# Mutating a nanobody against a frog CARD protein

The target is a CARD domain-containing protein from the frog group Hyloidea, and the binder is a nanobody.

Target sequence: MGNKARGELKGFRLQLVERCSEPLIKGLIDELIDEKILSDAEMETIIQGNALRADKCRLLIDIVIGKGDKSCNKLLQKIREKDPALSEDLGITDNPKNNNNSTLDLIGSSEPQSFFMA

Starting nanobody: QVQLVESGGGLVQAGGSLRLACIASGRTSGVKVMAWFRQAPGKEREFVAAIVLETDGEYYGESVKGRFTISRDNAKNTVYLQMNRLKPEDTAVYFCAAASDIVRITRSADAYTFWGQGTQVTVSS

Backbone model:
Amino acid sequence: MGNKARGELKGFRLQLVERCSEPLIKGLIDELIDEKILSDAEMETIIQGNALRADKCRLLIDIVIGKGDKSCNKLLQKIREKDPALSEDLGITDNPKNNNNSTLDLIGSSEPQSFFMA
Amino acid sequence: QVQLVESGGGLVQAGGSLRLACIASGRTSGVKVMAWFRQAPGKEREFVAAIVLETDGEYYGESVKGRFTISRDNAKNTVYLQMNRLKPEDTAVYFCAAASDIVRITRSADAYTFWGQGTQVTVSS
Repeated sequence: MGNKARGELKGFRLQLVERCSEPLIKGLIDELIDEKILSDAEMETIIQGNALRADKCRLLIDIVIGKGDKSCNKLLQKIREKDPALSEDLGITDNPKNNNNSTLDLIGSSEPQSFFMA
Repeated sequence: QVQLVESGGGLVQAGGSLRLACIASGRTSGVKVMAWFRQAPGKEREFVAAIVLETDGEYYGESVKGRFTISRDNAKNTVYLQMNRLKPEDTAVYFCAAASDIVRITRSADAYTFWGQGTQVTVSS
């Protein structure tokens, strides 16, 4: 079992804590319960044990990190599915297909002609 | 298997500061959370602060948020509690605790397997 997703989630932790909305946090919890990664008791701890949105997000991420790389990968996947705009902003991508827009933009397309060469 | 030893308690005037330390020894590789609890006479044990060792995630009880800071020194297996702007209501025995899992009740004493013997903090007015 690798640590790739766990390392990635640790790297995104600060920005996720700052930017995850309350609806996103609750939606992610619902998905992870459905996947049997979180228990109802863990959901109650996250939601009811923490009044602030940021603390809820911190604890969600920390619990998932403690459950291992597969759980971290699933959380990253669900973030991409539920909030694609946030995922794009933070660089949370489903490599190996992450490349086409960033590389092509550097290559200098005719719009704005400056860089579809990279 | 894990031994926790607190130090740094004592008598301090209201408005003052103290820094508690908790040194962990033994089989510490499985410890994932370290926390501080406190117990005043005649009261139940109260959650003060916790730190998740993998992420350095910090969690605070409402009565101490903004005044206390939990931190750690990986090189010395030590967790600290910096207590600022102390009030007489902070008077208690402070216990270091540790857990091998981030459980659903990290703010509950029942989640923690290993405990220190406690150090007295007395805040006089």

The site is a helical surface where the target's Arg6, Lys10, Arg13 and Asp62 lie near its nonpolar Leu59, Ile63 and Ile65. Numbering runs sequentially along each chain.

All structures and binding outcomes here are computed, not measured. Each trial mutates the reference, the best design so far.

## Trial 1: Ile105 to Leu

Problem: What follows from mutating Ile105 to Leu in CDR3?

Solution: Predicted binding is essentially unchanged, so the reference stays. Isoleucine only grazes the target's Thr45, while leucine packs against target Leu59. A new nonpolar contact need not bring a gain.

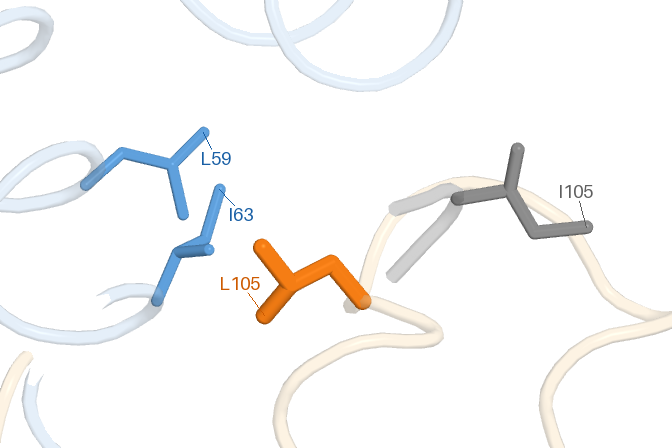
Ile105 to Leu near target Leu59 and Ile63, with the old side chain gray, the new one orange and target residues blue. Each close-up shows one of several predicted models, with close polar atoms joined by dashes; the text counts only contacts that most of the models share.

## Trial 2: Glu54 to Asp

Problem: How does Glu54 to Asp, in CDR2, affect binding?

Solution: It is predicted to diminish binding and is dropped. Glutamate forms salt bridges with target Arg6 and Lys10 and packs against Lys10 and Ile65. The variant has no reliable pose. Aspartate keeps the charge but, one carbon shorter, probably lacks the reach.

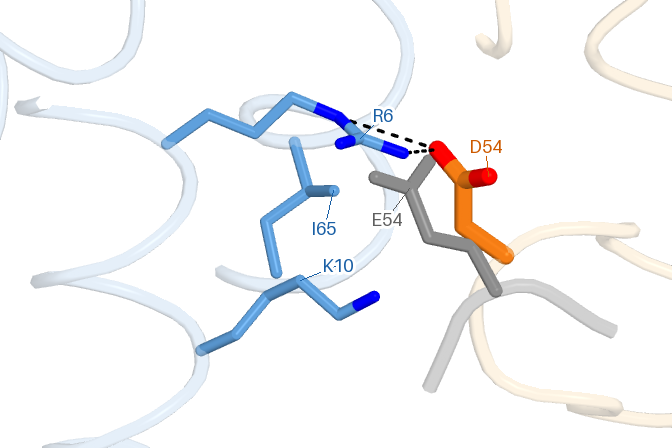
Glu54 to Asp with target Arg6, Lys10 and Ile65.

## Trial 3: Lys32 to Tyr, Tyr112 to Asn

Problem: What happens with Lys32 to Tyr in CDR1 and Tyr112 to Asn in CDR3?

Solution: The pair is predicted to boost binding greatly and becomes the reference. Lysine merely brushes target Gly66. Tyrosine packs against target Ile65 and Gly66 and hydrogen-bonds to the backbone of Asp62 and Gly66, plausibly because its flat ring can approach the helix where glycine leaves room. Position 112 has no lasting contact either way.

The pose also shifts: binder Ile102 gains target Leu59, while the salt bridges from binder Glu54 to target Lys10 and binder Lys65 to target Asp55 disappear. Neither mutation can be credited alone.

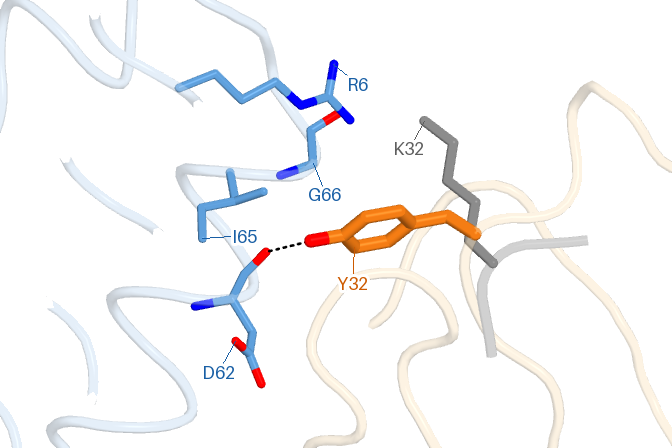
Lys32 to Tyr with target Arg6, Asp62, Ile65 and Gly66.

## Trial 4: Glu54 to Gln, Ile102 to Arg, Val103 to Gln

Problem: How does Glu54 to Gln fare alongside Ile102 to Arg and Val103 to Gln in CDR3?

Solution: Together they are predicted to diminish binding sharply and are discarded. No dependable pose emerges. In the reference, Ile102 packs on target Leu59, Asp62 and Ile63, and Val103 on target Glu42, Thr45 and Ile63. Polar replacements may suit this partly nonpolar patch poorly, and neutral Gln54 cannot salt-bridge to target Arg6.

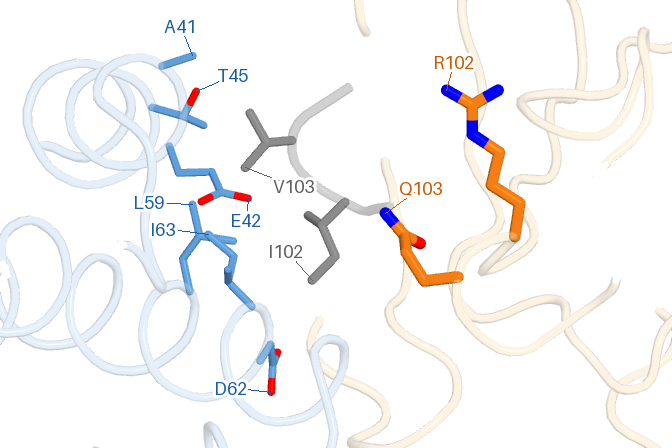
Val103 to Gln and Ile102 to Arg, overlaid on the reference pose, with target Glu42, Thr45, Leu59 and Ile63.

## Trial 5: Tyr32 to Lys, Ser108 to Gly, Thr113 to Ile

Problem: What if Tyr32 to Lys accompanies Ser108 to Gly and Thr113 to Ile in CDR3?

Solution: This set is predicted to diminish binding, so the reference stands. Tyrosine's hydrogen bonds and packing give way to glancing contacts with target Gly66 and Phe116, although the shifted pose restores both lost salt bridges. Positions 108 and 113 make no steady contact. This suggests that Tyr32 matters, without isolating it.

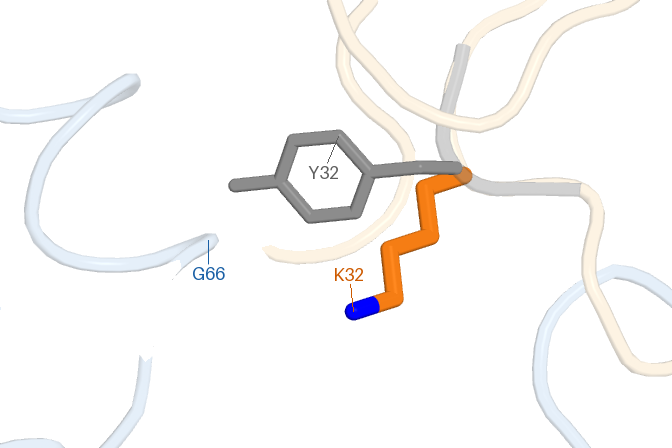
Tyr32 to Lys beside target Gly66.

## Trial 6: Tyr32 to Leu, Glu54 to Asp, Arg107 to Ala

Problem: What comes of combining Tyr32 to Leu, Glu54 to Asp and, in CDR3, Arg107 to Ala?

Solution: The combination is predicted to diminish binding severely and is dropped. Its placement is uncertain. Leucine lacks tyrosine's hydrogen-bonding hydroxyl, and Asp54 has already fared poorly alone. Arg107 only skims target Ala41, Glu44 and Thr45, so its loss may matter less.

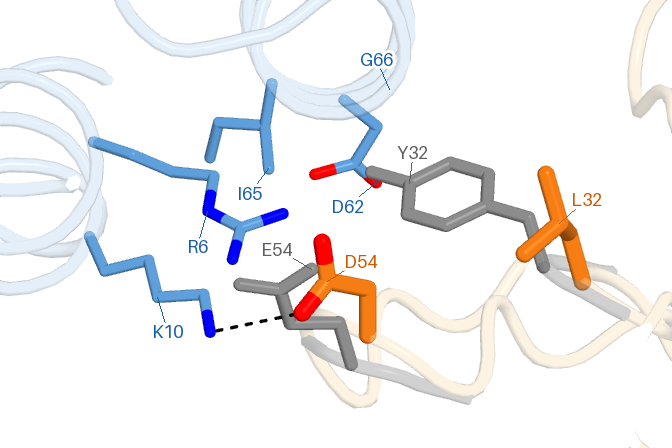
Glu54 to Asp and Tyr32 to Leu with target Arg6, Lys10, Asp62, Ile65 and Gly66.

## Trial 7: Tyr32 to Asp, Glu54 to Lys, Val103 to Phe

Problem: What do Tyr32 to Asp, Glu54 to Lys and Val103 to Phe do together?

Solution: They are predicted to diminish binding greatly and are not kept. Without a trustworthy pose, the causes are conjecture. Lys54 would face the like charges of target Arg6 and Lys10, Asp32 gives up the ring's packing, and Phe103 may crowd target Thr45 and Ile63.

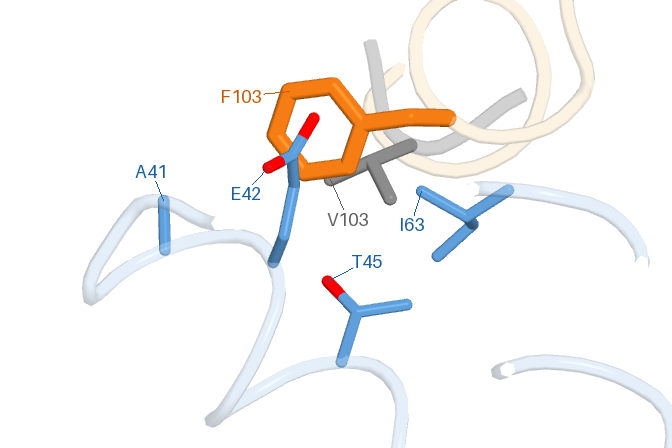
Val103 to Phe with target Ala41, Glu42, Thr45 and Ile63.

## Trial 8: Tyr32 to Arg, Thr55 to Asp, Tyr59 to Asp

Problem: How does Tyr32 to Arg perform with Thr55 to Asp and Tyr59 to Asp in CDR2?

Solution: Far weaker binding is predicted, and the reference stays. The variant cannot be placed reliably. Binder Thr55 and Tyr59 both hydrogen-bond to target Asp62, so aspartates would replace two donors with charges likely to repel it. Tyr32's ring is lost too.

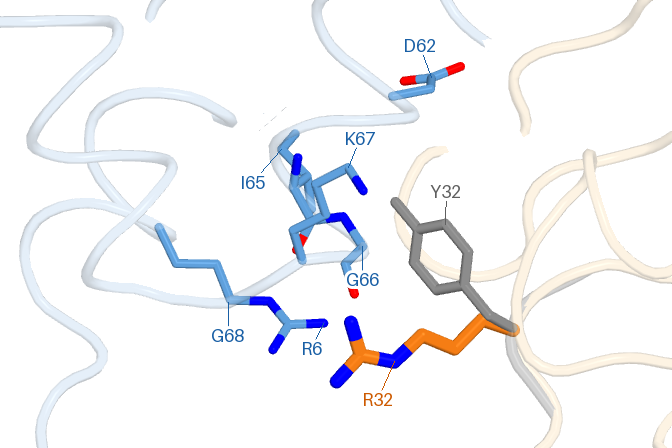
Tyr32 to Arg, overlaid on the reference pose, with target Arg6, Asp62, Ile65 and Gly66.

## Trial 9: Thr55 to Gln, Arg107 to Phe

Problem: What is the effect of Thr55 to Gln with Arg107 to Phe?

Solution: The pair is predicted to diminish binding steeply and is set aside. No clear pose results. Threonine fits against target Arg13, Asp62 and Ile65. Glutamine can hydrogen-bond too but may be too long, and Phe107, replacing a marginal contact, could share the blame.

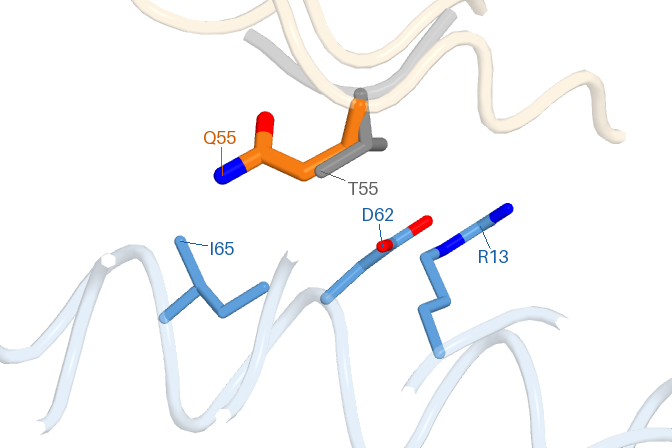
Thr55 to Gln, overlaid on the reference pose, with target Arg13, Asp62 and Ile65.

## Trial 10: Tyr32 to Phe, Thr55 to Ile, Tyr59 to Trp

Problem: What follows from Tyr32 to Phe, Thr55 to Ile and Tyr59 to Trp?

Solution: These mutations are predicted to diminish binding greatly and are dropped. The pose is unresolved. Each keeps a ring or a branched shape but removes a hydroxyl. All three original residues hydrogen-bond to target Asp62, through its backbone or side chain, so similar shape is probably insufficient.

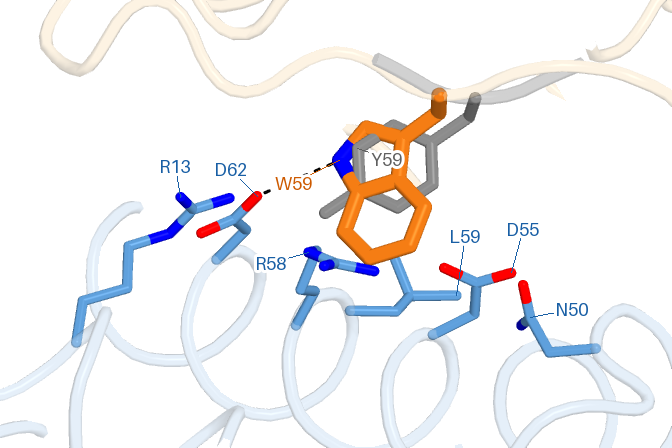
Tyr59 to Trp with target Arg13, Arg58, Leu59 and Asp62.

## Trial 11: Tyr59 to Leu, Ile102 to Tyr

Problem: How does the nanobody respond to Tyr59 to Leu with Ile102 to Tyr?

Solution: Predicted binding falls sharply, leaving the reference in place. There is no credible pose. Leucine cannot reproduce Tyr59's hydrogen bonds to target Asp62 and the Arg58 backbone, while Tyr102 may be too bulky against target Leu59 and Ile63.

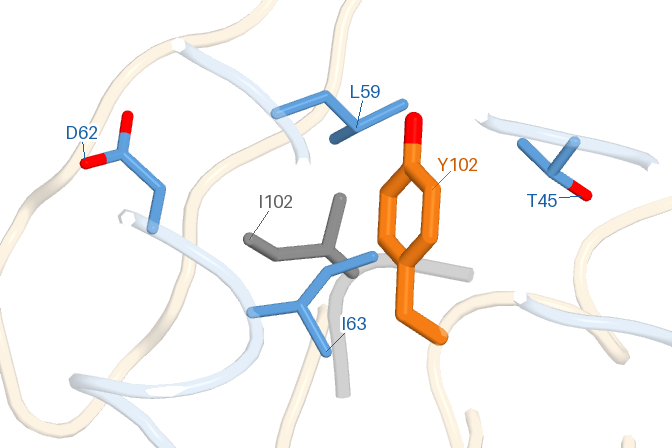
Ile102 to Tyr with target Thr45, Leu59, Asp62 and Ile63.

## Trial 12: Arg104 to Ala, Ser108 to Gly, Ala109 to Leu

Problem: What happens when CDR3 takes Arg104 to Ala, Ser108 to Gly and Ala109 to Leu?

Solution: The trio is predicted to boost binding and becomes the reference. None of these positions steadily touches the target, before or after. Binder Glu54 trades a backbone hydrogen bond with target Lys10 for a salt bridge, but the contacts do not clearly explain the gain.

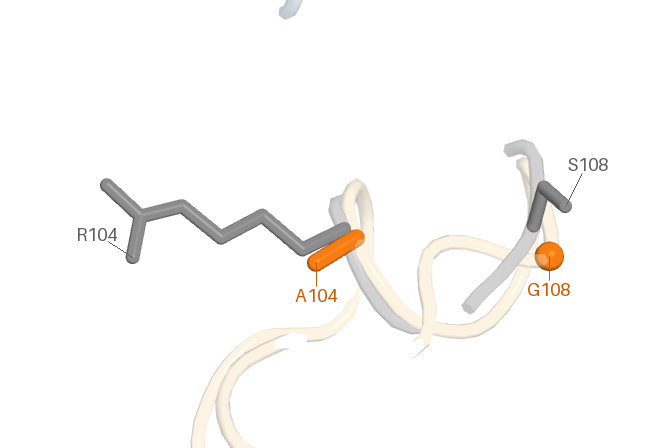
Arg104 to Ala and Ser108 to Gly, with no target residue close enough to draw.

## Trial 13: Thr106 to Ile

Problem: What does Thr106 to Ile, in CDR3, change?

Solution: It is predicted to boost binding greatly and is carried forward. Threonine hardly reaches target Thr45, whereas isoleucine packs against target Leu59, probably burying more nonpolar surface. Elsewhere, binder Glu54 gains packing on target Arg6, while binder Thr55 and Ile102 lose packing on target Ile65 and Asp62, respectively. Leu105 reaches Leu59 without benefit in trial 1, so the exact placement seems to matter.

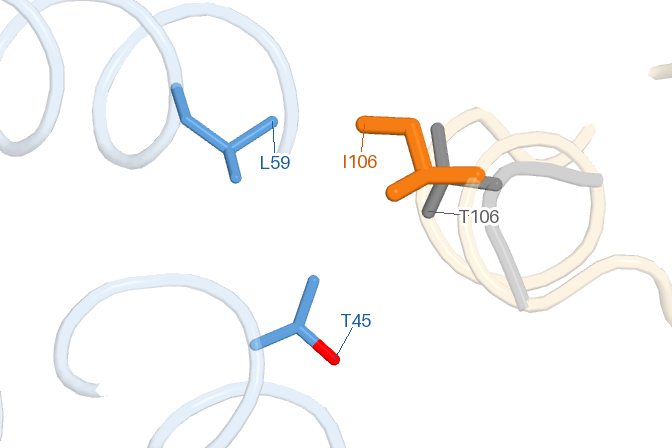
Thr106 to Ile with target Thr45 and Leu59.

## Trial 14: Thr55 to Phe

Problem: What results from Thr55 to Phe?

Solution: This mutation is predicted to diminish binding greatly and is discarded. Phenylalanine adds packing on target Lys10 and Ile65 but loses the hydrogen bond to Asp62. Binder Val52 also loses target Asp62, and binder Glu54 stops packing on target Arg6 and Ile65. The ring apparently displaces its neighbors.

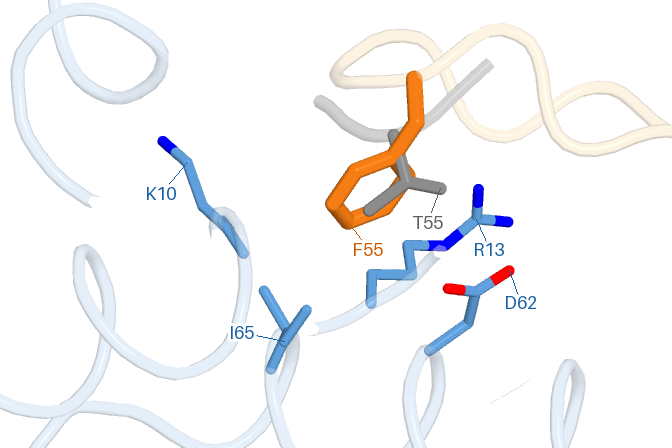
Thr55 to Phe with target Lys10, Arg13, Asp62 and Ile65.

## Trial 15: Gly57 to Arg

Problem: How does Gly57 to Arg, in CDR2, fare?

Solution: A large loss of binding is predicted, so the reference stays. Glycine lightly touches target Arg13 and Asp62, and the variant has no reliable pose. Arginine may lack room, repel target Arg13 or disturb the loop.

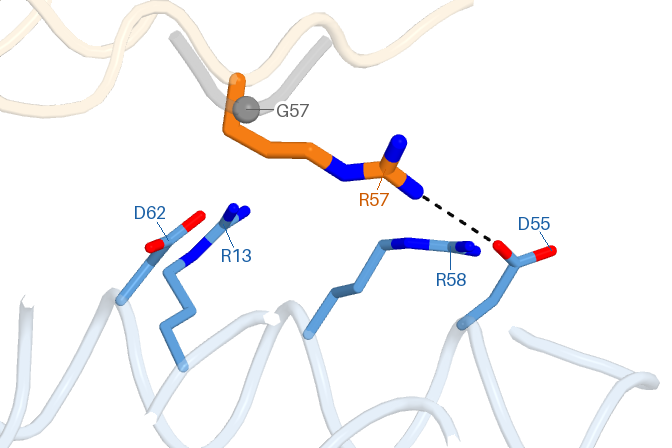
Gly57 to Arg with target Arg13, Asp55, Arg58 and Asp62.

## What the target wants

The best design comes from trial 13 and is predicted to bind far better than the start. It carries Tyr32, Ala104, Ile106, Gly108, Leu109 and Asn112.

Final nanobody: QVQLVESGGGLVQAGGSLRLACIASGRTSGVYVMAWFRQAPGKEREFVAAIVLETDGEYYGESVKGRFTISRDNAKNTVYLQMNRLKPEDTAVYFCAAASDIVAIIRGLDANTFWGQGTQVTVSS

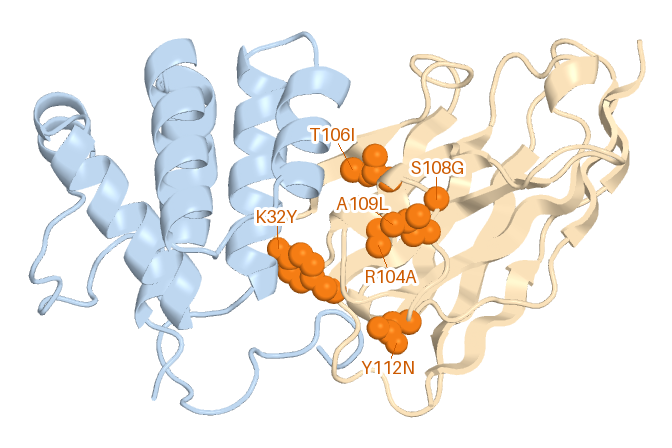
The final complex, with the target pale blue, the binder pale orange and mutated side chains as orange spheres.

In its confidently modelled interface, binder Ala24, Met34, Leu53 and Asn77 also pack on target Phe116, and binder Asn74 on target Phe115, though no trial mutates these positions.

The predictions favor hydroxyl-bearing binder residues around target Asp62: Tyr32, Thr55 and Tyr59. They favor the long acidic Glu54 beside target Arg6 and Lys10, and the branched nonpolar Ile102, Val103 and Ile106 over target Leu59 and Ile63. They disfavor shortening Glu54, phenylalanine at binder position 55 and arginine at 57. On weaker evidence from combined mutations, they also disfavor removing Glu54's negative charge, losing the hydroxyls, or putting polar or aromatic side chains at binder positions 102 and 103.